# Designing a nanobody against a bacterial epimerase/dehydratase

The target was a bacterial protein of the NAD-dependent epimerase/dehydratase family, possibly a single domain of it, and the binder was a nanobody.

Target sequence: MVFASSAQAVEGYPLDYQVRPDDAPRPKNLYGASKAFGEGIAAYFAHQEGLSALSVRLANFCALEAGRQISARAMSAFLSHRDAADLLDRCIRVTNVHHAVVHGISDNRYKRLSLEETSRLLGYHPQDDAFRLSGFV

Starting nanobody: QVKLEESGGGLVQAGRSLRLSCAASEHLSSFFLMGWFRQAPGKERESVAVISSFGGRTSYADSVKGRFTISRDNAKKTLYLQMNSLKPEDTAVYYCAALFYDDKPGLSWGQGTQVTVSS

Co-folded model of the target and the binder:
Amino acid sequence: MVFASSAQAVEGYPLDYQVRPDDAPRPKNLYGASKAFGEGIAAYFAHQEGLSALSVRLANFCALEAGRQISARAMSAFLSHRDAADLLDRCIRVTNVHHAVVHGISDNRYKRLSLEETSRLLGYHPQDDAFRLSGFV
Amino acid sequence: QVKLEESGGGLVQAGRSLRLSCAASEHLSSFFLMGWFRQAPGKERESVAVISSFGGRTSYADSVKGRFTISRDNAKKTLYLQMNSLKPEDTAVYYCAALFYDDKPGLSWGQGTQVTVSS
């Protein structure tokens, strides 16, 4: 099972803090709270019912409007279409994971969500960087 | 609207050093990022050095890595660029830029300061 969670489930952390997959949910709105609830449901089915379950916290996944949205939140949480497609393909194909929370984010120079754990688990190495696309780096 | 005012530019011999300053009208904690950009004659404006607020993480263009150092002084509301071992190709107008924390789009820019490096 692959559950589409959201960075909104952890939006309550400071913007300059890099959230890890095992950080407790801290939503700032009811949408984020509902995604945190869904992560809990995925964990229930994994641990109590034996279902393989991944919860994917998708960051700022938007249409291919070139990364012209220059804001701290938009860039630090950016997720490109090609990086999202690669991540989701890896989530579907993985066979040795019982339960995990993974982060759907591009390789932004200053990134909202950590990638180390997701990369180790899935071999996910995103190609895009919102700060480079916007001319910062 | 934040005001950013650069100073410390001028004419300097190759191999020498120069320090640029950028005075902000607001406390630096208001910014997620601050940075220095430069535009040489006939070229596009390019990123030189960027520093994140509170984390202190920095990023440098390859052409200046090891020679330039970005830093800030919160008490003085000032961003600095220490430029060592200057080269003629460093000649440009240098701009200070800042990005607010919140969802407000866009960079705030200073007016620029000219740096000219003679051989």
């Amino acid at each position: 099972m692959v559950f589409a969670s959201s960075a909104q489930a952890v939006e309550g952390y400071p913007l300059d803090y890099q959230v890890r997959p095992d950080d407790a949910p801290r939503p700032k709105n009811l949408y984020g709270a509902s995604k945190a609830f869904g992560e809990g449901i995925a964990a229930y089915f994994a641990h109590q019912e034996g279902l393989s379950a991944l919860s994917v916290r998708l960051a700022n996944f938007c249409a291919l409007e070139a990364g012209r949205q220059i804001s701290a939140r938009a860039m630090s949480a950016f997720l490109s279409h090609r990086d999202a497609a690669d991540l989701l393909d890896r989530c579907i194909r993985v066979t040795n994971v019982h339960h995990a929370v993974v982060h759907g984010i591009s390789d932004n120079r200053y990134k909202r969500l950590s990638l180390e754990e997701t990369s180790r688990l899935l071999g996910y190495h995103p190609q895009d960087d919102a700060f480079r696309l916007s001319g910062f780096v | 609207q934040v005001k950013l005012e650069e100073s410390g530019g001028g004419l300097v011999q190759a191999g020498r050093s120069l320090r640029l300053s950028c005075a902000a009208s607001e406390h630096l904690s208001s910014f997620f990022l601050m940075g220095w950009f430069r535009q040489a004659p006939g070229k596009e404006r390019e990123s030189v050095a960027v520093i994140s607020s509170f984390g202190g993480r920095t990023s440098y263009a390859d052409s200046v890595k090891g020679r330039f150092t970005i830093s800030r002084d919160n008490a003085k509301k000032t961003l600095y660029l220490q430029m060592n071992s200057l080269k003629p190709e460093d000649t440009a107008v240098y701009y200070c830029a800042a990005l607010f924390y919140d969802d407000k789009p866009g960079l705030s820019w200073g007016q620029g300061t000219q740096v000219t490096v003679s051989s």

The site combined target loop residues Pro14 to Tyr17, Ile70, Ser71, Arg109, Tyr110 and Gly135 to Val137 with helical residues Ala72, Arg73, Met75, Ser76 and Phe131. Numbering runs sequentially along each chain and follows no antibody scheme.

All structures and changes in binding described here were computed, not measured. Each variant carried substitutions in the nanobody and was compared with the incumbent, the best design up to that point.

## Serine 59 to asparagine

In CDR2, Ser59 grazed the target's Arg109, Tyr110 and Val137. Predicted binding of the asparagine variant was on par with the incumbent's, so the starting design stayed. Asn59 hydrogen-bonded to Arg109 and touched Val137, but the binder's Thr58 lost its backbone hydrogen bond to Arg109, perhaps an even trade.

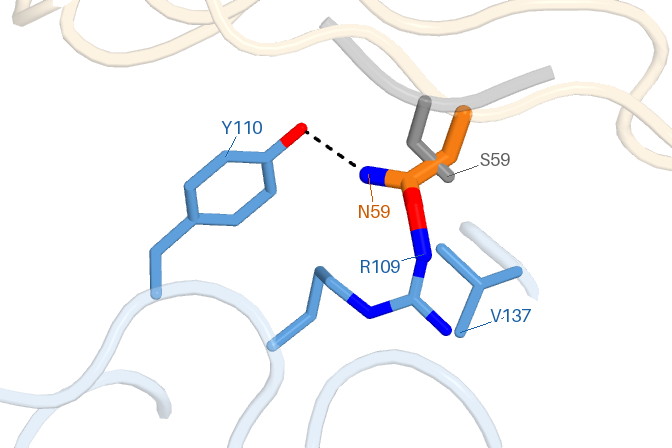
Serine 59 to asparagine near Arg109, Tyr110 and Val137, with the old side chain gray, the new one orange and target residues blue. Here and below, any dashes link polar atoms that lie close in one sampled model; the description keeps to bonds found in a majority of the models.

## Leucine 33 to phenylalanine, tyrosine 101 to arginine, aspartate 102 to serine

Leu33, in CDR1, rested against the target's Tyr110, Phe131 and Phe136. In CDR3, Tyr101 touched target Leu15 and hydrogen-bonded to Asp16, while Asp102 brushed Ser71 and Ala72. Against the target, this variant was predicted to perform worse and was dropped. It could not be placed reliably, so crowding by Phe33 among the target's rings was only one possible explanation.

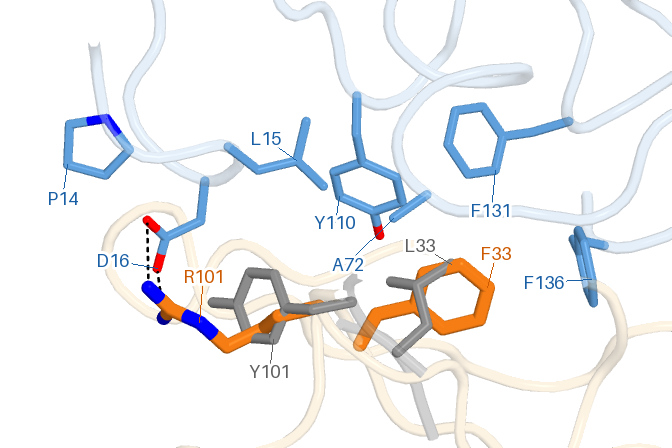
Leucine 33 to phenylalanine and tyrosine 101 to arginine, with target Leu15, Asp16, Tyr110, Phe131 and Phe136.

## Proline 105 to valine, glycine 106 to glutamate

In CDR3, Pro105 skimmed the target's Ile70 and Ser71, and Gly106 shared a backbone hydrogen bond with Ile70. The short version was that binding was predicted to worsen, and the incumbent stood. No trustworthy binding geometry emerged. Replacing both proline and glycine may have reshaped the loop.

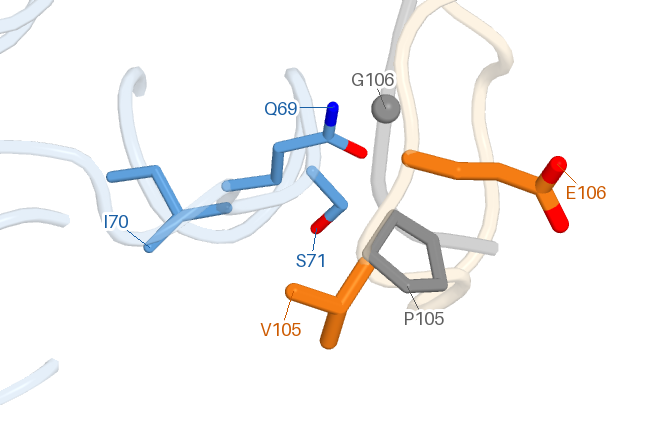
Proline 105 to valine and glycine 106 to glutamate beside target Gln69, Ile70 and Ser71.

## Phenylalanine 54 to arginine

Phe54, in CDR2, lay against the target's Asp16. When modeled, arginine appeared to enhance binding, and this variant became the incumbent. Arg54 kept that contact, and the binder's Arg57 gained a backbone hydrogen bond to target Tyr110. A positive side chain plausibly suited the acidic aspartate better than a hydrophobic ring did.

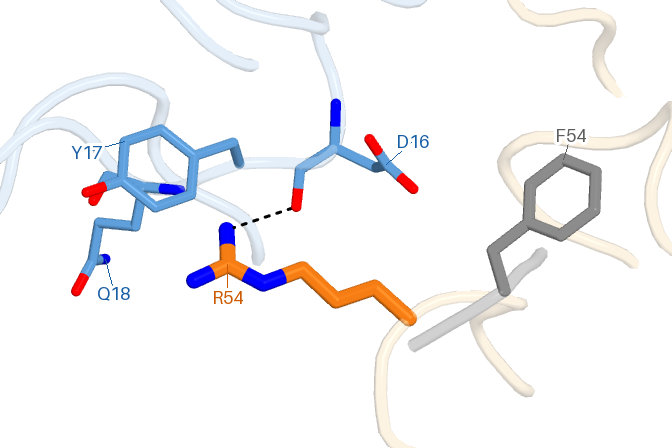
Phenylalanine 54 to arginine beside target Asp16, Tyr17 and Gln18.

## Leucine 33 to valine, proline 105 to lysine

Leu33 still met the target's Tyr110, Phe131 and Phe136, while Pro105 sat at the fringe near Ile70 and Ser71. Predicted affinity rose, and both substitutions were carried forward.

Val33 kept Tyr110 and Phe136 but gave up Phe131, and Lys105 found no lasting partner. The binder's Val50 now reached Tyr110, its Asp103 exchanged contact with Arg73 for a hydrogen bond to Ser71, and its Gly106 lost the bond to Ile70. The interface may have resettled around a smaller side chain or a freer loop, but neither substitution was tested alone.

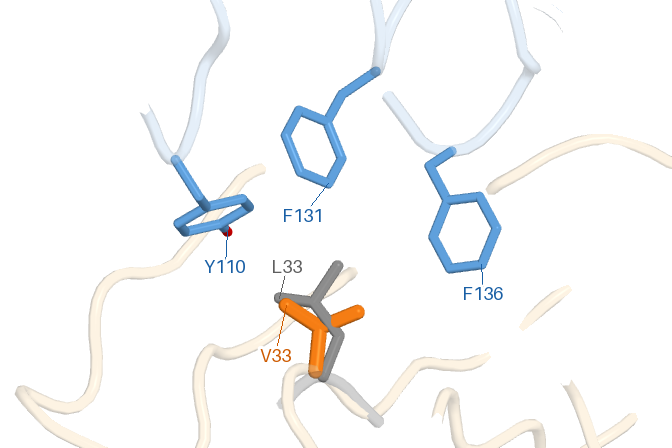
Leucine 33 to valine among target Tyr110, Phe131 and Phe136.

## Arginine 57 to lysine, tyrosine 101 to proline

Arg57, in CDR2, leaned on the target's Tyr110 and bonded to it through the backbone, while Tyr101 engaged Leu15 and Asp16. This variant's predicted binding was far weaker than the incumbent's, and it was discarded.

Lys57 held no stable contact. The binder's Pro101 and Phe100 made backbone bonds to target Arg73 and Ala72, respectively, but its Val50 and Ser52 left Tyr110, and its Phe32 left Phe131. The new bonds apparently could not offset the loss of aromatic packing and of a partner for Asp16.

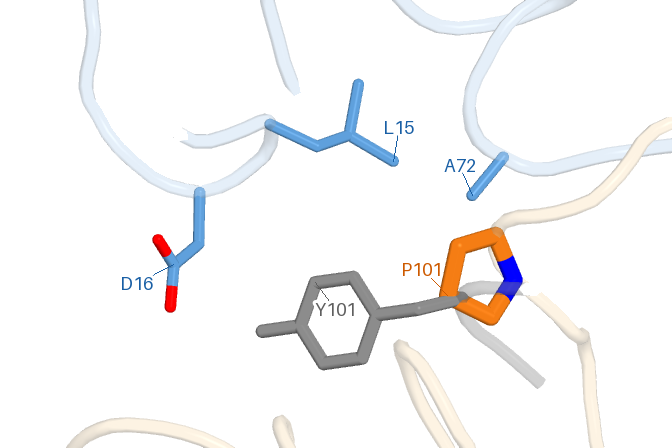
Tyrosine 101 to proline near target Leu15, Asp16 and Ala72.

## Phenylalanine 32 to proline, isoleucine 51 to methionine, arginine 54 to lysine

Phe32, in CDR1, nestled among the target's Leu15, Asp16, Ala72, Tyr110 and Phe131. In CDR2, Ile51 grazed Tyr110, and Arg54 by now formed a salt bridge with Asp16. The variant was predicted to perform far worse and was set aside. Its placement was uncertain. Losing the central ring was a plausible cause, though the other substitutions could have contributed.

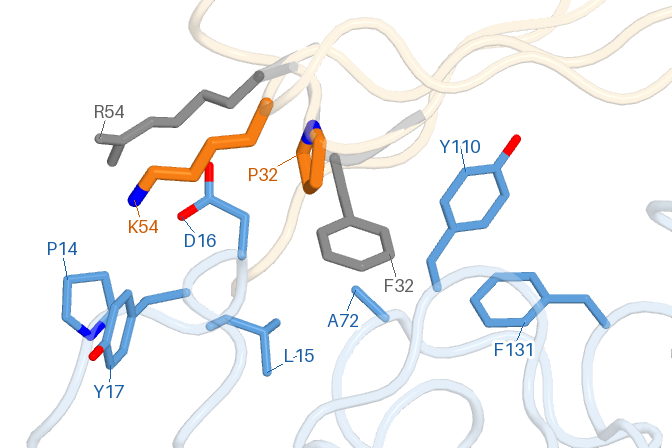
Phenylalanine 32 to proline and arginine 54 to lysine, laid onto the earlier design's pose near target Leu15, Asp16, Tyr110 and Phe131.

## Valine 33 to leucine, arginine 54 to phenylalanine, arginine 57 to lysine

Val33 touched the target's Tyr110 and Phe136, Arg54 paired with Asp16, and Arg57 held Tyr110. In short, much worse binding was predicted, and the incumbent remained.

Leu33 regained Phe131, but Phe54 could not form the salt bridge, and Lys57 left Tyr110 and sat near the similarly charged target Arg109. The binder's Phe32 also lost Leu15 and Asp16, and its Val50 lost Tyr110. The damage was probably shared.

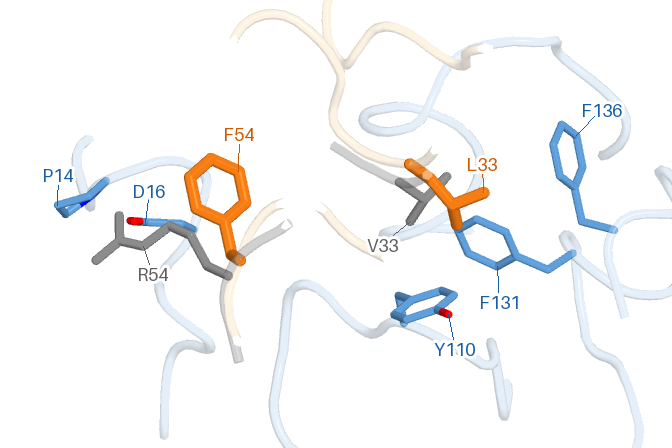
Valine 33 to leucine and arginine 54 to phenylalanine, with target Asp16, Tyr110, Phe131 and Phe136.

## Serine 59 to asparagine, phenylalanine 100 to tyrosine, tyrosine 101 to lysine

Ser59 now hydrogen-bonded to the target's Arg109, Phe100 brushed Ala72, and Tyr101 touched Leu15 and bonded to Asp16. In the model, these substitutions appeared to enhance binding greatly, and all three entered the incumbent.

Lys101 formed a salt bridge with Asp16, Asn59 kept Arg109 while adding Val137, and Tyr100 stayed peripheral. The binder's Phe32 reached Ser76 and its Arg54 reached Tyr17, although Arg57 now lay near Arg109's like charge. The new salt bridge was an attractive explanation, but Lys101 was never isolated.

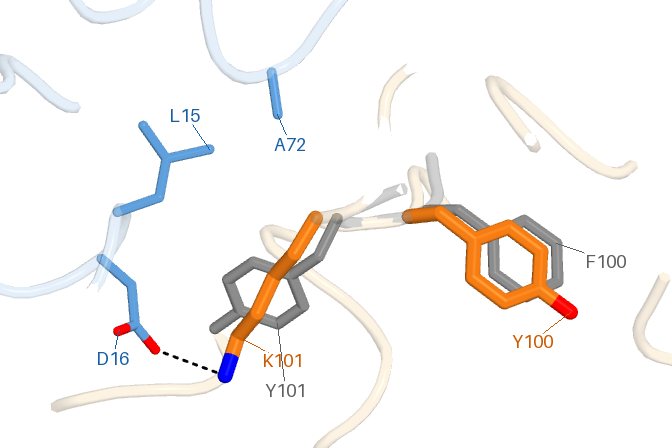
Tyrosine 101 to lysine and phenylalanine 100 to tyrosine near target Leu15, Asp16 and Ala72.

## Isoleucine 51 to tryptophan, serine 52 to arginine

In CDR2, Ile51 skimmed the target's Tyr110 and Ser52 sat against it. Predicted affinity fell sharply, and neither substitution was kept.

Trp51 made no lasting contact. Arg52 retained Tyr110 and bonded to the backbone of target Asp16, and Asn59 gained a bond to Tyr110. However, the binder's Arg57 lost its packing against Tyr110, and Thr58 lost its bond to Arg109. The added bulk may have displaced this stretch of CDR2.

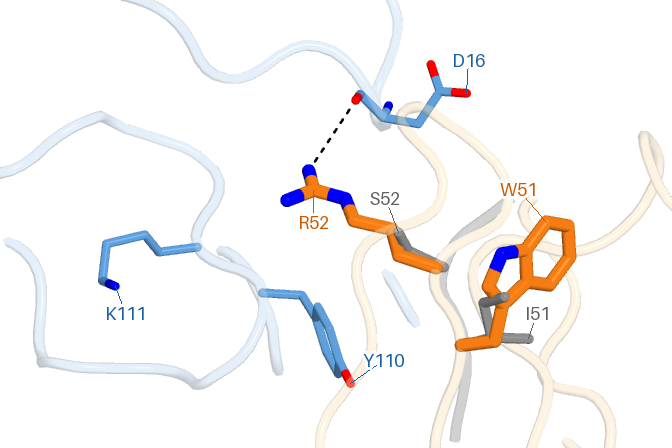
Isoleucine 51 to tryptophan and serine 52 to arginine near target Asp16, Tyr110 and Lys111.

## Arginine 54 to phenylalanine, asparagine 59 to serine, lysine 104 to glycine

Arg54 engaged the target's Asp16 and Tyr17, Asn59 met Arg109 and Val137, and Lys104, in CDR3, had no steady partner. Computed binding was far weaker than that of the incumbent, which stayed.

Phe54 touched Leu15, Asp16 and Gln18 without a salt bridge, Ser59 kept only Arg109, and Gly104 remained unengaged. The binder's Ser47 lost Val137, and Arg57 moved away from Arg109 but lost its bond to Tyr110. The result fitted a preference for arginine at 54 without isolating it.

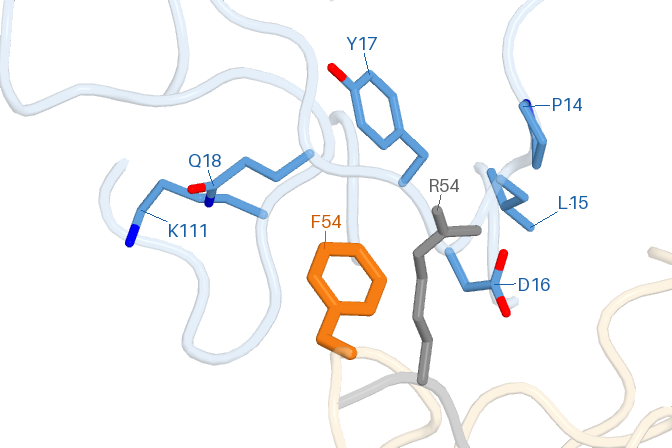
Arginine 54 to phenylalanine near target Leu15, Asp16, Tyr17 and Gln18.

## Phenylalanine 32 to leucine

Phe32 contacted the target's Leu15, Asp16, Ala72, Ser76, Tyr110 and Phe131. The leucine variant was predicted to perform far worse and was rejected. It yielded no dependable placement. Because this substitution stood alone, it suggested that hydrophobicity was insufficient and that the broad, flat ring was needed to span the site.

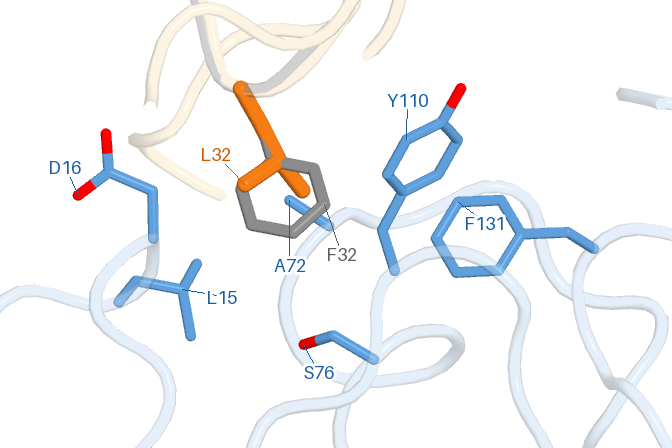
Phenylalanine 32 to leucine, laid onto the earlier design's pose among target Leu15, Asp16, Ala72, Ser76, Tyr110 and Phe131.

## Serine 52 to alanine, tyrosine 100 to phenylalanine

Ser52 rested on the target's Tyr110, and Tyr100 grazed Ala72. Put briefly, little change in binding was predicted, so the incumbent was retained. Ala52 and Phe100 preserved those contacts, suggesting that neither hydroxyl group mattered much.

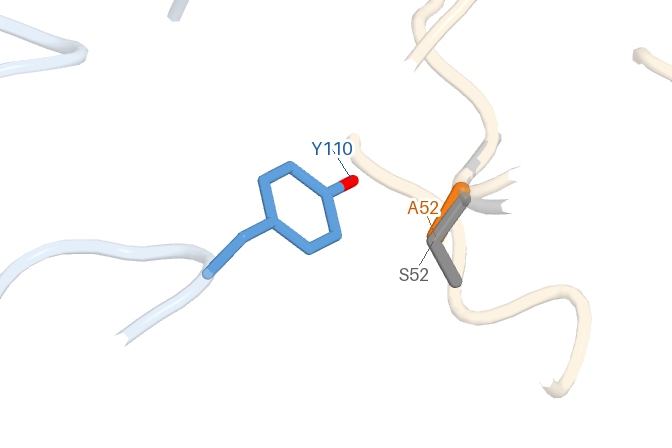
Serine 52 to alanine beside target Tyr110.

## Arginine 54 to glutamine, arginine 57 to tyrosine

Arg54 paired with the target's Asp16 and touched Tyr17, while Arg57 held Tyr110 close to Arg109. Modeled together, the substitutions appeared to impair binding severely and were dropped.

Tyr57 preserved the Tyr110 interactions and removed the like-charge pairing. Gln54 still touched Asp16 but lost the salt bridge and Tyr17, making position 54 the likelier source of the decline.

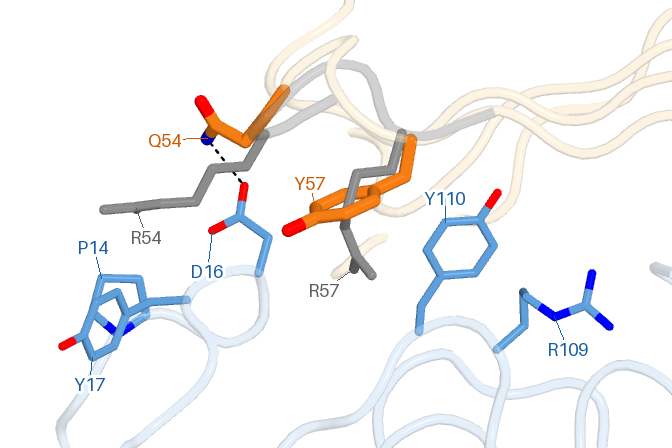
Arginine 54 to glutamine and arginine 57 to tyrosine near target Asp16, Tyr17, Arg109 and Tyr110.

## Serine 52 to arginine, tyrosine 100 to lysine, lysine 101 to glutamine

Ser52 lay against the target's Tyr110, Tyr100 brushed Ala72, and Lys101 formed a salt bridge with Asp16. Predicted affinity dropped steeply, leaving the incumbent in place.

Gln101 offered Asp16 a neutral hydrogen bond instead, and Lys100 stayed peripheral. Arg52 again reached the Asp16 backbone, and the binder's Asp103 gained Arg73, but Arg57 and Thr58 lost their backbone bonds to Tyr110 and Arg109, respectively. Both the missing salt bridge and a disturbed CDR2 may have contributed.

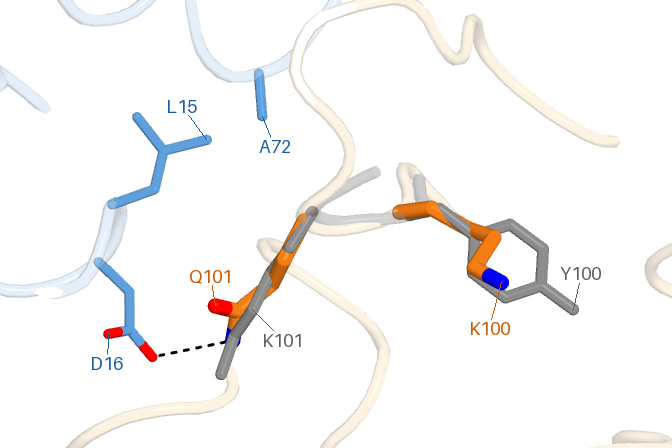
Lysine 101 to glutamine and tyrosine 100 to lysine near target Leu15, Asp16 and Ala72.

## The resulting design

The best design overall carried Val33, Arg54, Asn59, Tyr100, Lys101 and Lys105. It was predicted to bind far better than the starting nanobody, with a confidently modeled interface.

Final sequence: QVKLEESGGGLVQAGRSLRLSCAASEHLSSFFVMGWFRQAPGKERESVAVISSRGGRTNYADSVKGRFTISRDNAKKTLYLQMNSLKPEDTAVYYCAALYKDDKKGLSWGQGTQVTVSS

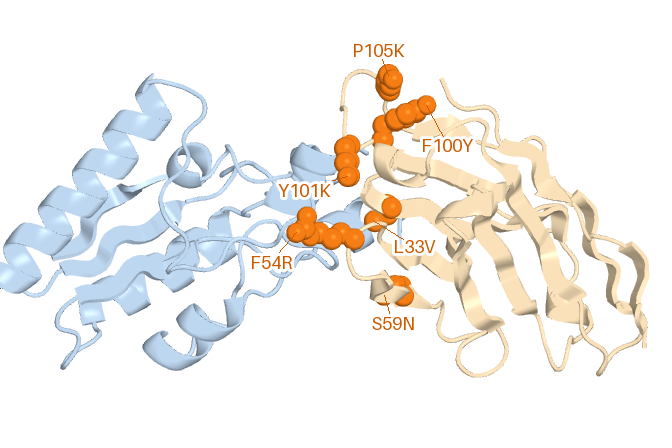
The whole final complex, with the target pale blue, the binder pale orange and side chains that differ from the start as orange spheres.

## What this target wants from a binder

The predictions favored phenylalanine at binder position 32, bridging the target's Leu15, Ala72, Tyr110 and Phe131. They also favored positive partners for target Asp16, specifically Arg54 and Lys101. Charge alone was no guarantee, since variants containing Lys54 or Arg101 fared worse alongside other substitutions.

Around the target's Tyr110 and Phe136, the favored design used compact side chains at binder positions 33, 50 and 52, with Phe37 and Leu107 also covering Phe136. Backbone bonds from the binder's Arg57 and Thr58 held Tyr110 and Arg109, while Asn59 bonded to Arg109 and Asp103 to the target's Ser71 to Arg73 stretch. Position 100 accepted either phenylalanine or tyrosine.

The predictions argued most directly against replacing Phe32. Combined substitutions also cautioned against neutral residues in place of the Asp16 partners, bulk at 51 and 52, lysine at 57 and proline at 101.